The target is a catechol 2,3-dioxygenase-like lactoylglutathione lyase family enzyme from bacteria.

Target sequence: MEFTQIKETCLYVADIKASRTFYEGILNLPVISEVQGRHVFFRCGSSVLLCFLAEVTRQEQNLPPHYAHGKLHIALEVPQDQYEAVKAQLVHSGVAITHEQSWKGALKSFYFEDPDGHVLEIVPPGIWE

Starting antibody Fv, with its heavy and light chains each numbered sequentially: VH: QVQLVQSGAEVKKPGSSVKVSCKASGGTFSTYIIHWVRQAPGQGLEWMGIIGISSGVAYYNQRFKGRVTITADESTSTAYMELSSLRSEDTAVYYCARRGSDYNPREGFGVWGQGTLVTVSS VL: DIVMTQTPLSLSVTPGQPASISCRSSQSLLLSNGNSLLHWYLQKPGQSPQLLIYEASNRASGVPDRFSGSGSGTDFTLKISRVEAEDVGVYYCMQNFGAPRTFGQGTKLEIK

Predicted complex (target, then binder):
Amino acid sequence: MEFTQIKETCLYVADIKASRTFYEGILNLPVISEVQGRHVFFRCGSSVLLCFLAEVTRQEQNLPPHYAHGKLHIALEVPQDQYEAVKAQLVHSGVAITHEQSWKGALKSFYFEDPDGHVLEIVPPGIWE
Amino acid sequence: QVQLVQSGAEVKKPGSSVKVSCKASGGTFSTYIIHWVRQAPGQGLEWMGIIGISSGVAYYNQRFKGRVTITADESTSTAYMELSSLRSEDTAVYYCARRGSDYNPREGFGVWGQGTLVTVSS
Amino acid sequence: DIVMTQTPLSLSVTPGQPASISCRSSQSLLLSNGNSLLHWYLQKPGQSPQLLIYEASNRASGVPDRFSGSGSGTDFTLKISRVEAEDVGVYYCMQNFGAPRTFGQGTKLEIK
Repeated sequence: MEFTQIKETCLYVADIKASRTFYEGILNLPVISEVQGRHVFFRCGSSVLLCFLAEVTRQEQNLPPHYAHGKLHIALEVPQDQYEAVKAQLVHSGVAITHEQSWKGALKSFYFEDPDGHVLEIVPPGIWE
Repeated sequence: QVQLVQSGAEVKKPGSSVKVSCKASGGTFSTYIIHWVRQAPGQGLEWMGIIGISSGVAYYNQRFKGRVTITADESTSTAYMELSSLRSEDTAVYYCARRGSDYNPREGFGVWGQGTLVTVSS
Repeated sequence: DIVMTQTPLSLSVTPGQPASISCRSSQSLLLSNGNSLLHWYLQKPGQSPQLLIYEASNRASGVPDRFSGSGSGTDFTLKISRVEAEDVGVYYCMQNFGAPRTFGQGTKLEIK
């Protein structure tokens, strides 16, 4: 038995329209689906990022319920030679960098927040390899 | 068909502010993401920022930090760009633009407003 | 920011002859799916910019097939196989890989 990837990652948000402005408008993720009052889904490479209204999915009737509250965390990978440029581009677009961490050798990652305060991180390849 | 119609040309004094409107019409898209781009006379194009009309959430090119405010009125499908503390170098045509597709930010700006000339003169 | 560099900045072409415009980015615009987030616009005199080519090589709706885009990563080319009088204007490349979005300086095309 071999799993090849985490295919779906969920975030729970207060306002899916605000999430769309951020993830599509600034992070440049294509929208797969949006349902008013429920969700907005984004393509991220071969995987998908699912933003839900927590109370709607908590009360789900047709699929198993799922929900969360509070600050969640995800990391998005960029090529190493784009790391510093991506950081500068986010800053120049008005996204605040909340922290930058050094890892093995010369590798670094940096953190910022989405509209709901979820903790996002940009990582190069090599940290977990 | 989606159209973007902008407010008319304006003449302003240095130190004042200007507010340009961009009304989206056609289609059914309450989720429009509107970009603002300016072009100084004889110059190239400069991206200023974005807004989601439905969310009212805006993000800015930091070159305009503290001087630009982008807002929206969902009920009229209208975005606004206000530039304050105007200088002579802010003389430009100001465009609003959006993608040709609602769901793919990767298709470029397929729809443009007609442009609004803002002249800043003493 | 991603710097977009166009060459030439000005081009004078005899009607019916080909034209070629280069655009170079300061970093790769290549997506994992093999597409590059590079777009071409034409601004005709007195008009708003109009989209010609998206994702390096795809013609926008209504764009004649004499326009073609090529390139990947950092180096891109717009070609016009046979220049016509209506092709006069300023051509811009734009990257949509990151925010802020940035444009090349423009290439002015004139008929000789």

Every structure and binding outcome here comes from prediction, and none is measured.

Does light R101E strengthen or weaken the complex? It is predicted to weaken it. In the starting design, light Arg101 in CDR-L3 hydrogen-bonds to the backbone of the target's Gly25. Glutamate reverses the charge and cannot donate such a bond, which may be why this candidate has no reliable pose. The starting design remains the current lead.

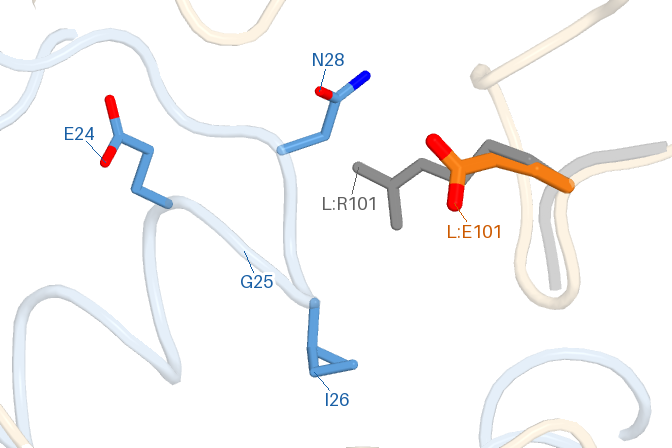
Light R101E, laid onto the earlier pose, with the old side chain in gray, the new one in orange and target Glu24, Gly25, Ile26 and Asn28 in blue. Here and below, any dashes link polar atoms that lie close in one sampled model; only those that persist from model to model count as bonds in the text.

Does the heavy R106S candidate gain or lose affinity? It loses predicted affinity. Heavy Arg106 in CDR-H3 rests against the target's Pro30, and with serine the antibody's placement becomes uncertain. Serine is probably too short to cover the proline ring.

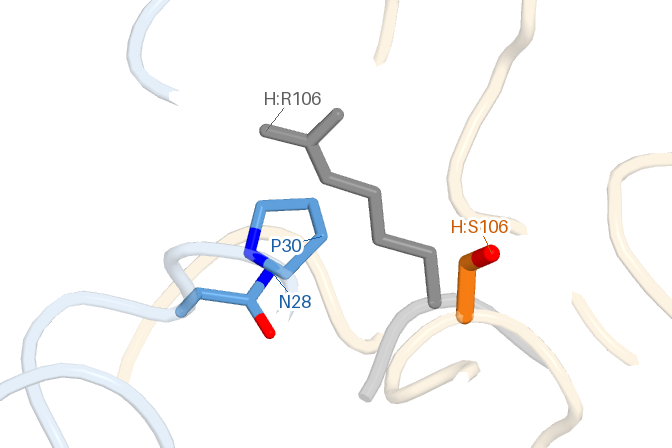
Heavy R106S beside target Asn28 and Pro30.

How is light A99P expected to bind relative to the current lead? Likely better, and the mutation is carried forward. Light Ala99 in CDR-L3 hydrogen-bonds through its backbone to the target's Ser93, whereas proline packs against that serine. Elsewhere, light Ile2 loses contact with target Gln89, and light Pro100 with target His92. Proline may outweigh these losses by stiffening the loop in a suitable shape.

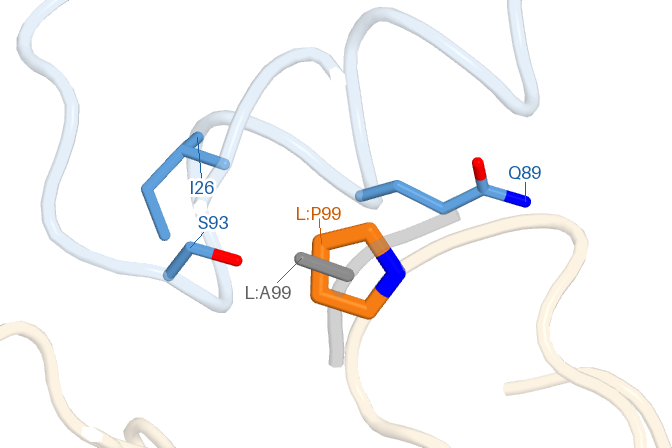
Light A99P among target Ile26, Gln89 and Ser93.

If the current lead acquires heavy R106W, which way does binding move? Upward, the prediction says, so tryptophan stays. In the current lead, heavy Arg106 lies against target Pro30 and hydrogen-bonds to the backbone of Asn28. Tryptophan does the same, so the contacts alone do not explain the gain. Its broad, rigid ring may cover the proline better than flexible arginine or small serine.

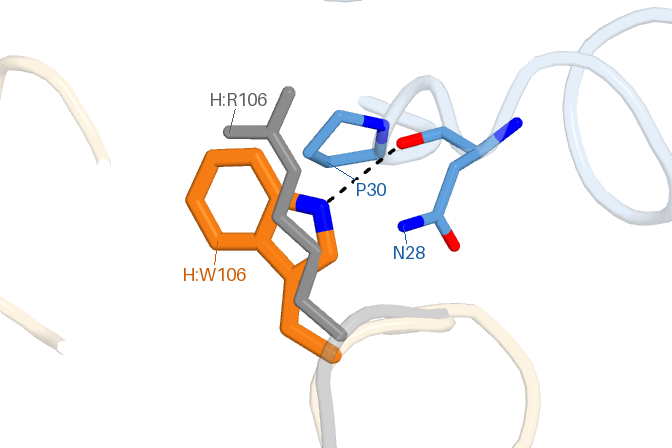
Heavy R106W beside target Asn28 and Pro30.

Does heavy V57F make the complex stronger or weaker? Much weaker, as modelled. Heavy Val57 in CDR-H2 sits against Ala18 and Thr21 on a target helix. Phenylalanine keeps Ala18 but trades Thr21 for Pro115. Meanwhile, heavy Tyr60 gains a backbone hydrogen bond with target Ser93, and heavy Ile33 leaves target Glu24. The bulky ring seems to shift the wider interface.

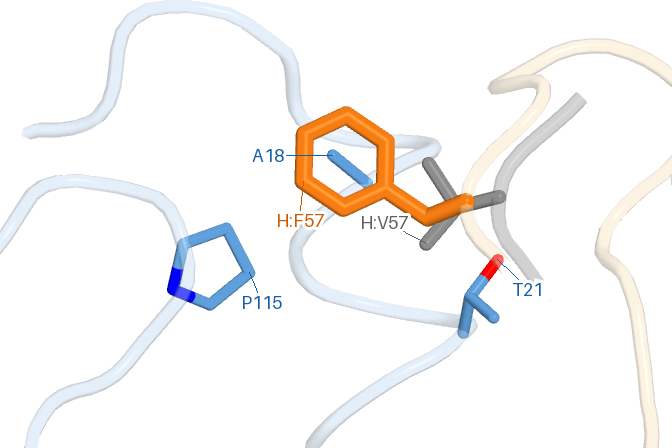
Heavy V57F with target Ala18, Thr21 and Pro115.

Is affinity gained or lost with heavy Y103V? Neither, as predicted affinity is about the same, and the current lead keeps tyrosine. Heavy Tyr103 in CDR-H3 touches target Val31, and their backbones share a hydrogen bond. Valine makes no lasting contact with the target, suggesting that these interactions contribute little.

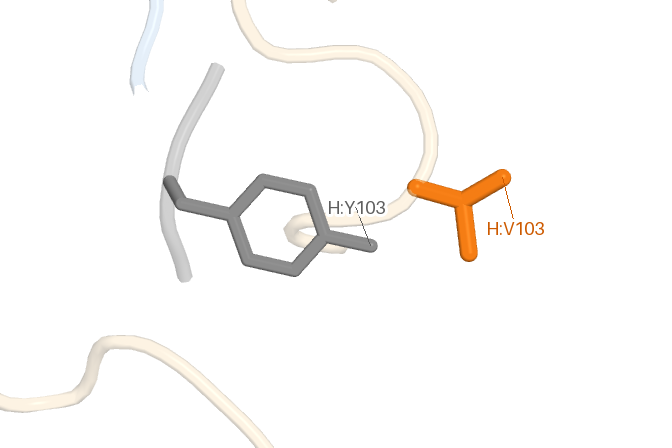
Heavy Y103V, with the old binder laid onto the new pose and no target residue close enough to draw.

What binding outcome should we expect from heavy Y59L? Binding is predicted to be severely impaired. Heavy Tyr59 in CDR-H2 lies across the target's Thr21, Phe22 and Ile26, while the leucine candidate finds no dependable pose. Leucine is hydrophobic too, so this largely nonpolar patch may need the reach and flat face of an aromatic ring.

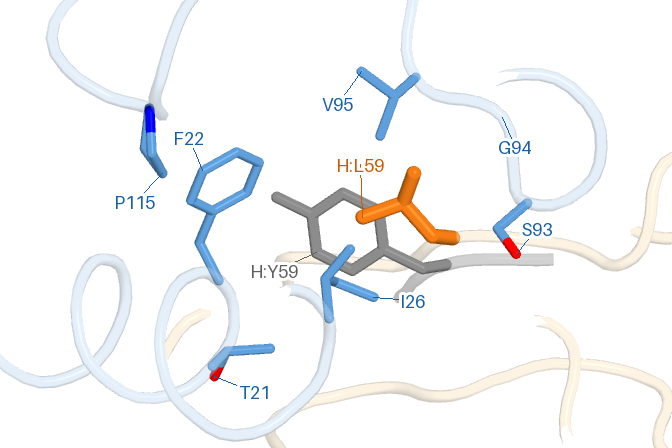
Heavy Y59L with nearby target residues, including Thr21, Phe22 and Ile26.

Where would binding go with light G98Q? Sharply downward, by prediction. Light Gly98 in CDR-L3 only grazes target Gln89, and with glutamine the complex cannot be modelled with confidence. So faint a contact explains little, but there may be no room for a long side chain, or the loop may need backbone angles that favor glycine.

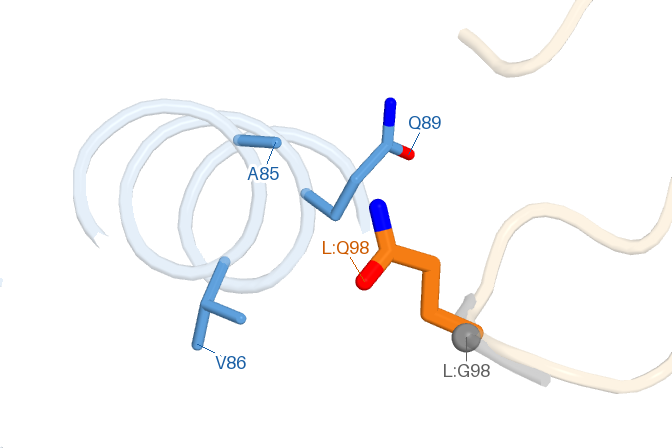
Light G98Q near target Ala85, Val86 and Gln89.

Does heavy D102E strengthen or weaken the complex? It does neither in the model, so aspartate stays. Both residues at this CDR-H3 position hydrogen-bond to target Arg20 through their own backbone. A longer side chain of the same charge plausibly makes little difference to that bond.

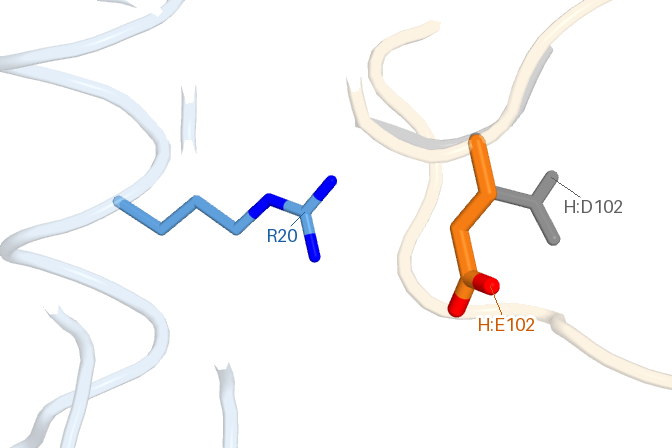
Heavy D102E beside target Arg20.

Does the light P99Q candidate gain or lose affinity? It is predicted to lose a great deal. Light Pro99 nestles against target Ser93. Glutamine preserves that contact, reaches Gln89 and hydrogen-bonds to the backbone of Ile26, so the contacts do not account for the loss. That proline outranks both alanine and glutamine suggests that loop shape matters more here than added contacts.

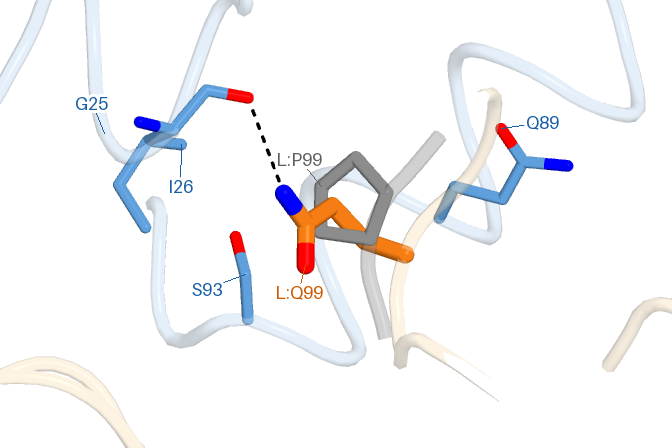
Light P99Q among target Gly25, Ile26, Gln89 and Ser93.

How should heavy V57Q compare with the current lead? Its binding is expected to be impaired. Heavy Val57 touches target Ala18 and Thr21, but glutamine retains only Thr21. Together with the phenylalanine result, this points to a compact, nonpolar side chain as the better fit against the helix.

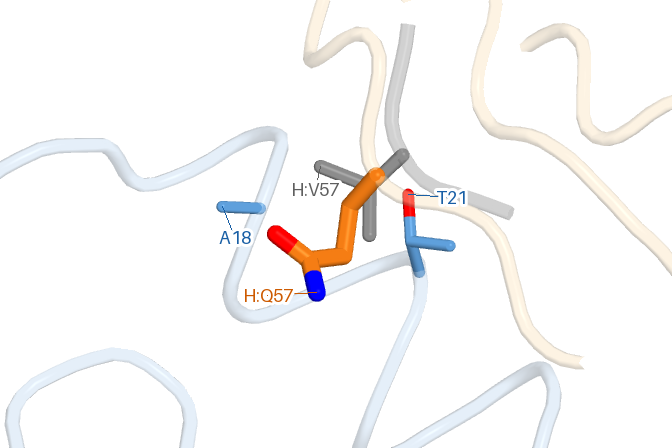
Heavy V57Q beside target Ala18 and Thr21.

If the current lead takes on heavy I33K, which way does binding move? Predicted binding falls steeply. Heavy Ile33 in CDR-H1 leans on target Glu24. Lysine might seem a natural partner for that acid, yet the candidate has no convincing pose. Perhaps the site needs isoleucine's branched, nonpolar shape and cannot house a long, charged side chain.

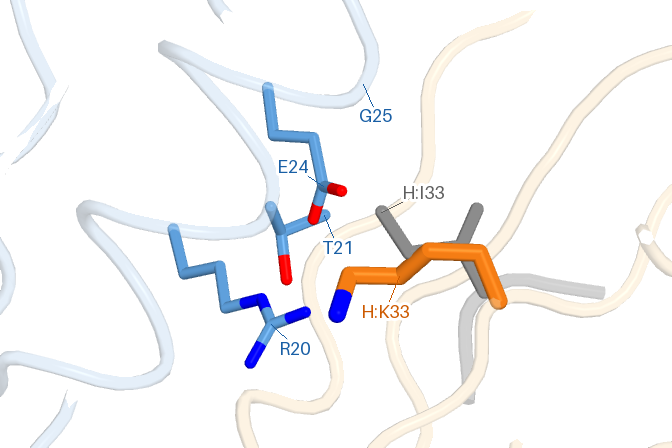
Heavy I33K, laid onto the earlier pose, with target Arg20, Thr21, Glu24 and Gly25.

Does heavy T31Y tighten or loosen the complex? It is predicted to do neither, and threonine is retained. Heavy Thr31 in CDR-H1 just brushes target Arg20 and Glu34, and tyrosine forms no consistent contact. The position probably lies at the rim, where a larger residue can point away.

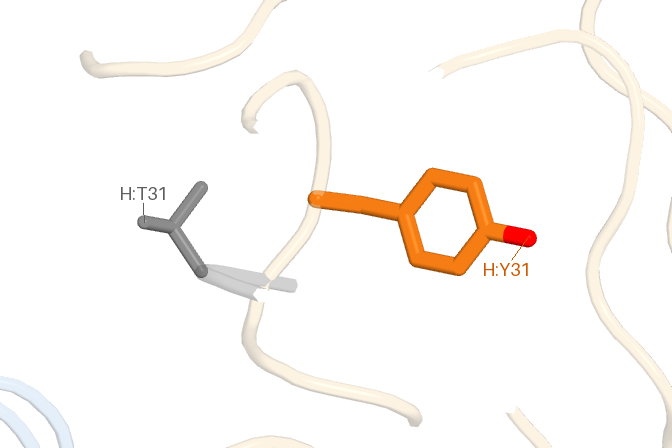
Heavy T31Y, with the old binder laid onto the new pose and no target residue near enough to show.

Does heavy S54D bring a gain or a loss of affinity? A predicted gain, and this candidate becomes the current lead. Heavy Ser54 in CDR-H2 contacts target Lys17, as does the aspartate that replaces it. A negative charge near the lysine is a plausible reason for the gain, although no salt bridge between them is modelled.

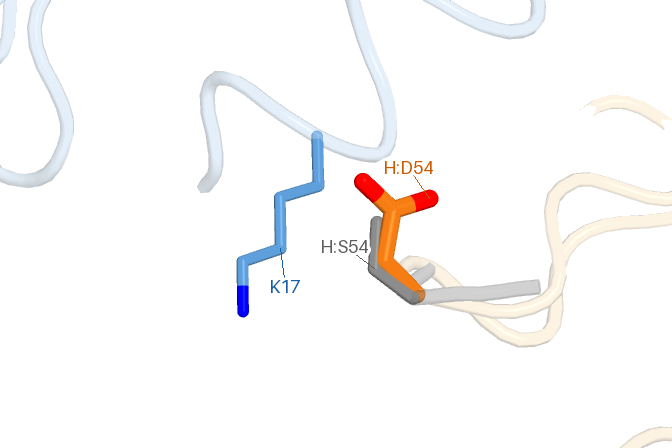
Heavy S54D beside target Lys17.

The best design overall combines light A99P, heavy R106W and heavy S54D. It ranks far above the start in predicted binding, and its interface is modelled with confidence.

Its sequence: VH: QVQLVQSGAEVKKPGSSVKVSCKASGGTFSTYIIHWVRQAPGQGLEWMGIIGIDSGVAYYNQRFKGRVTITADESTSTAYMELSSLRSEDTAVYYCARRGSDYNPWEGFGVWGQGTLVTVSS VL: DIVMTQTPLSLSVTPGQPASISCRSSQSLLLSNGNSLLHWYLQKPGQSPQLLIYEASNRASGVPDRFSGSGSGTDFTLKISRVEAEDVGVYYCMQNFGPPRTFGQGTKLEIK

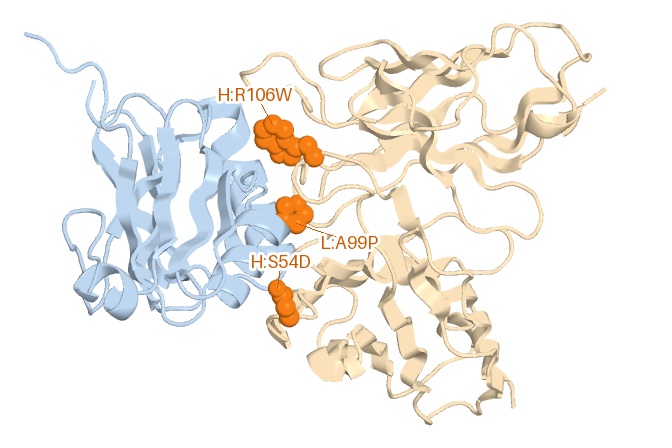
The whole final complex, with the target in pale blue, the binder in pale orange and the side chains that differ from the start as orange spheres.

Against this target, the predictions favor a heavy chain fitted closely to the helical stretch from Lys17 to Ile26. That means aromatic heavy Tyr59 over target Thr21, Phe22 and Ile26, compact heavy Val57 against Ala18 and Thr21, and nonpolar heavy Ile33 against Glu24. Acidic residues suit target Lys17, where heavy Asp54 joins the salt-bridging heavy Glu74. Target Pro30 is best served by a large side chain at heavy position 106, with tryptophan the best of those tried.

In the light chain, the predictions favor Gly98 and Pro99, probably for loop shape, and Arg101 to donate hydrogen bonds to target Asn28 and the backbone of Gly25. Heavy positions 31, 102 and 103 tolerate the mutations tried, without benefit. The changes to avoid are glutamate at light 101, glutamine at light 98 or 99, lysine at heavy 33, phenylalanine or glutamine at heavy 57, leucine at heavy 59 and serine at heavy 106.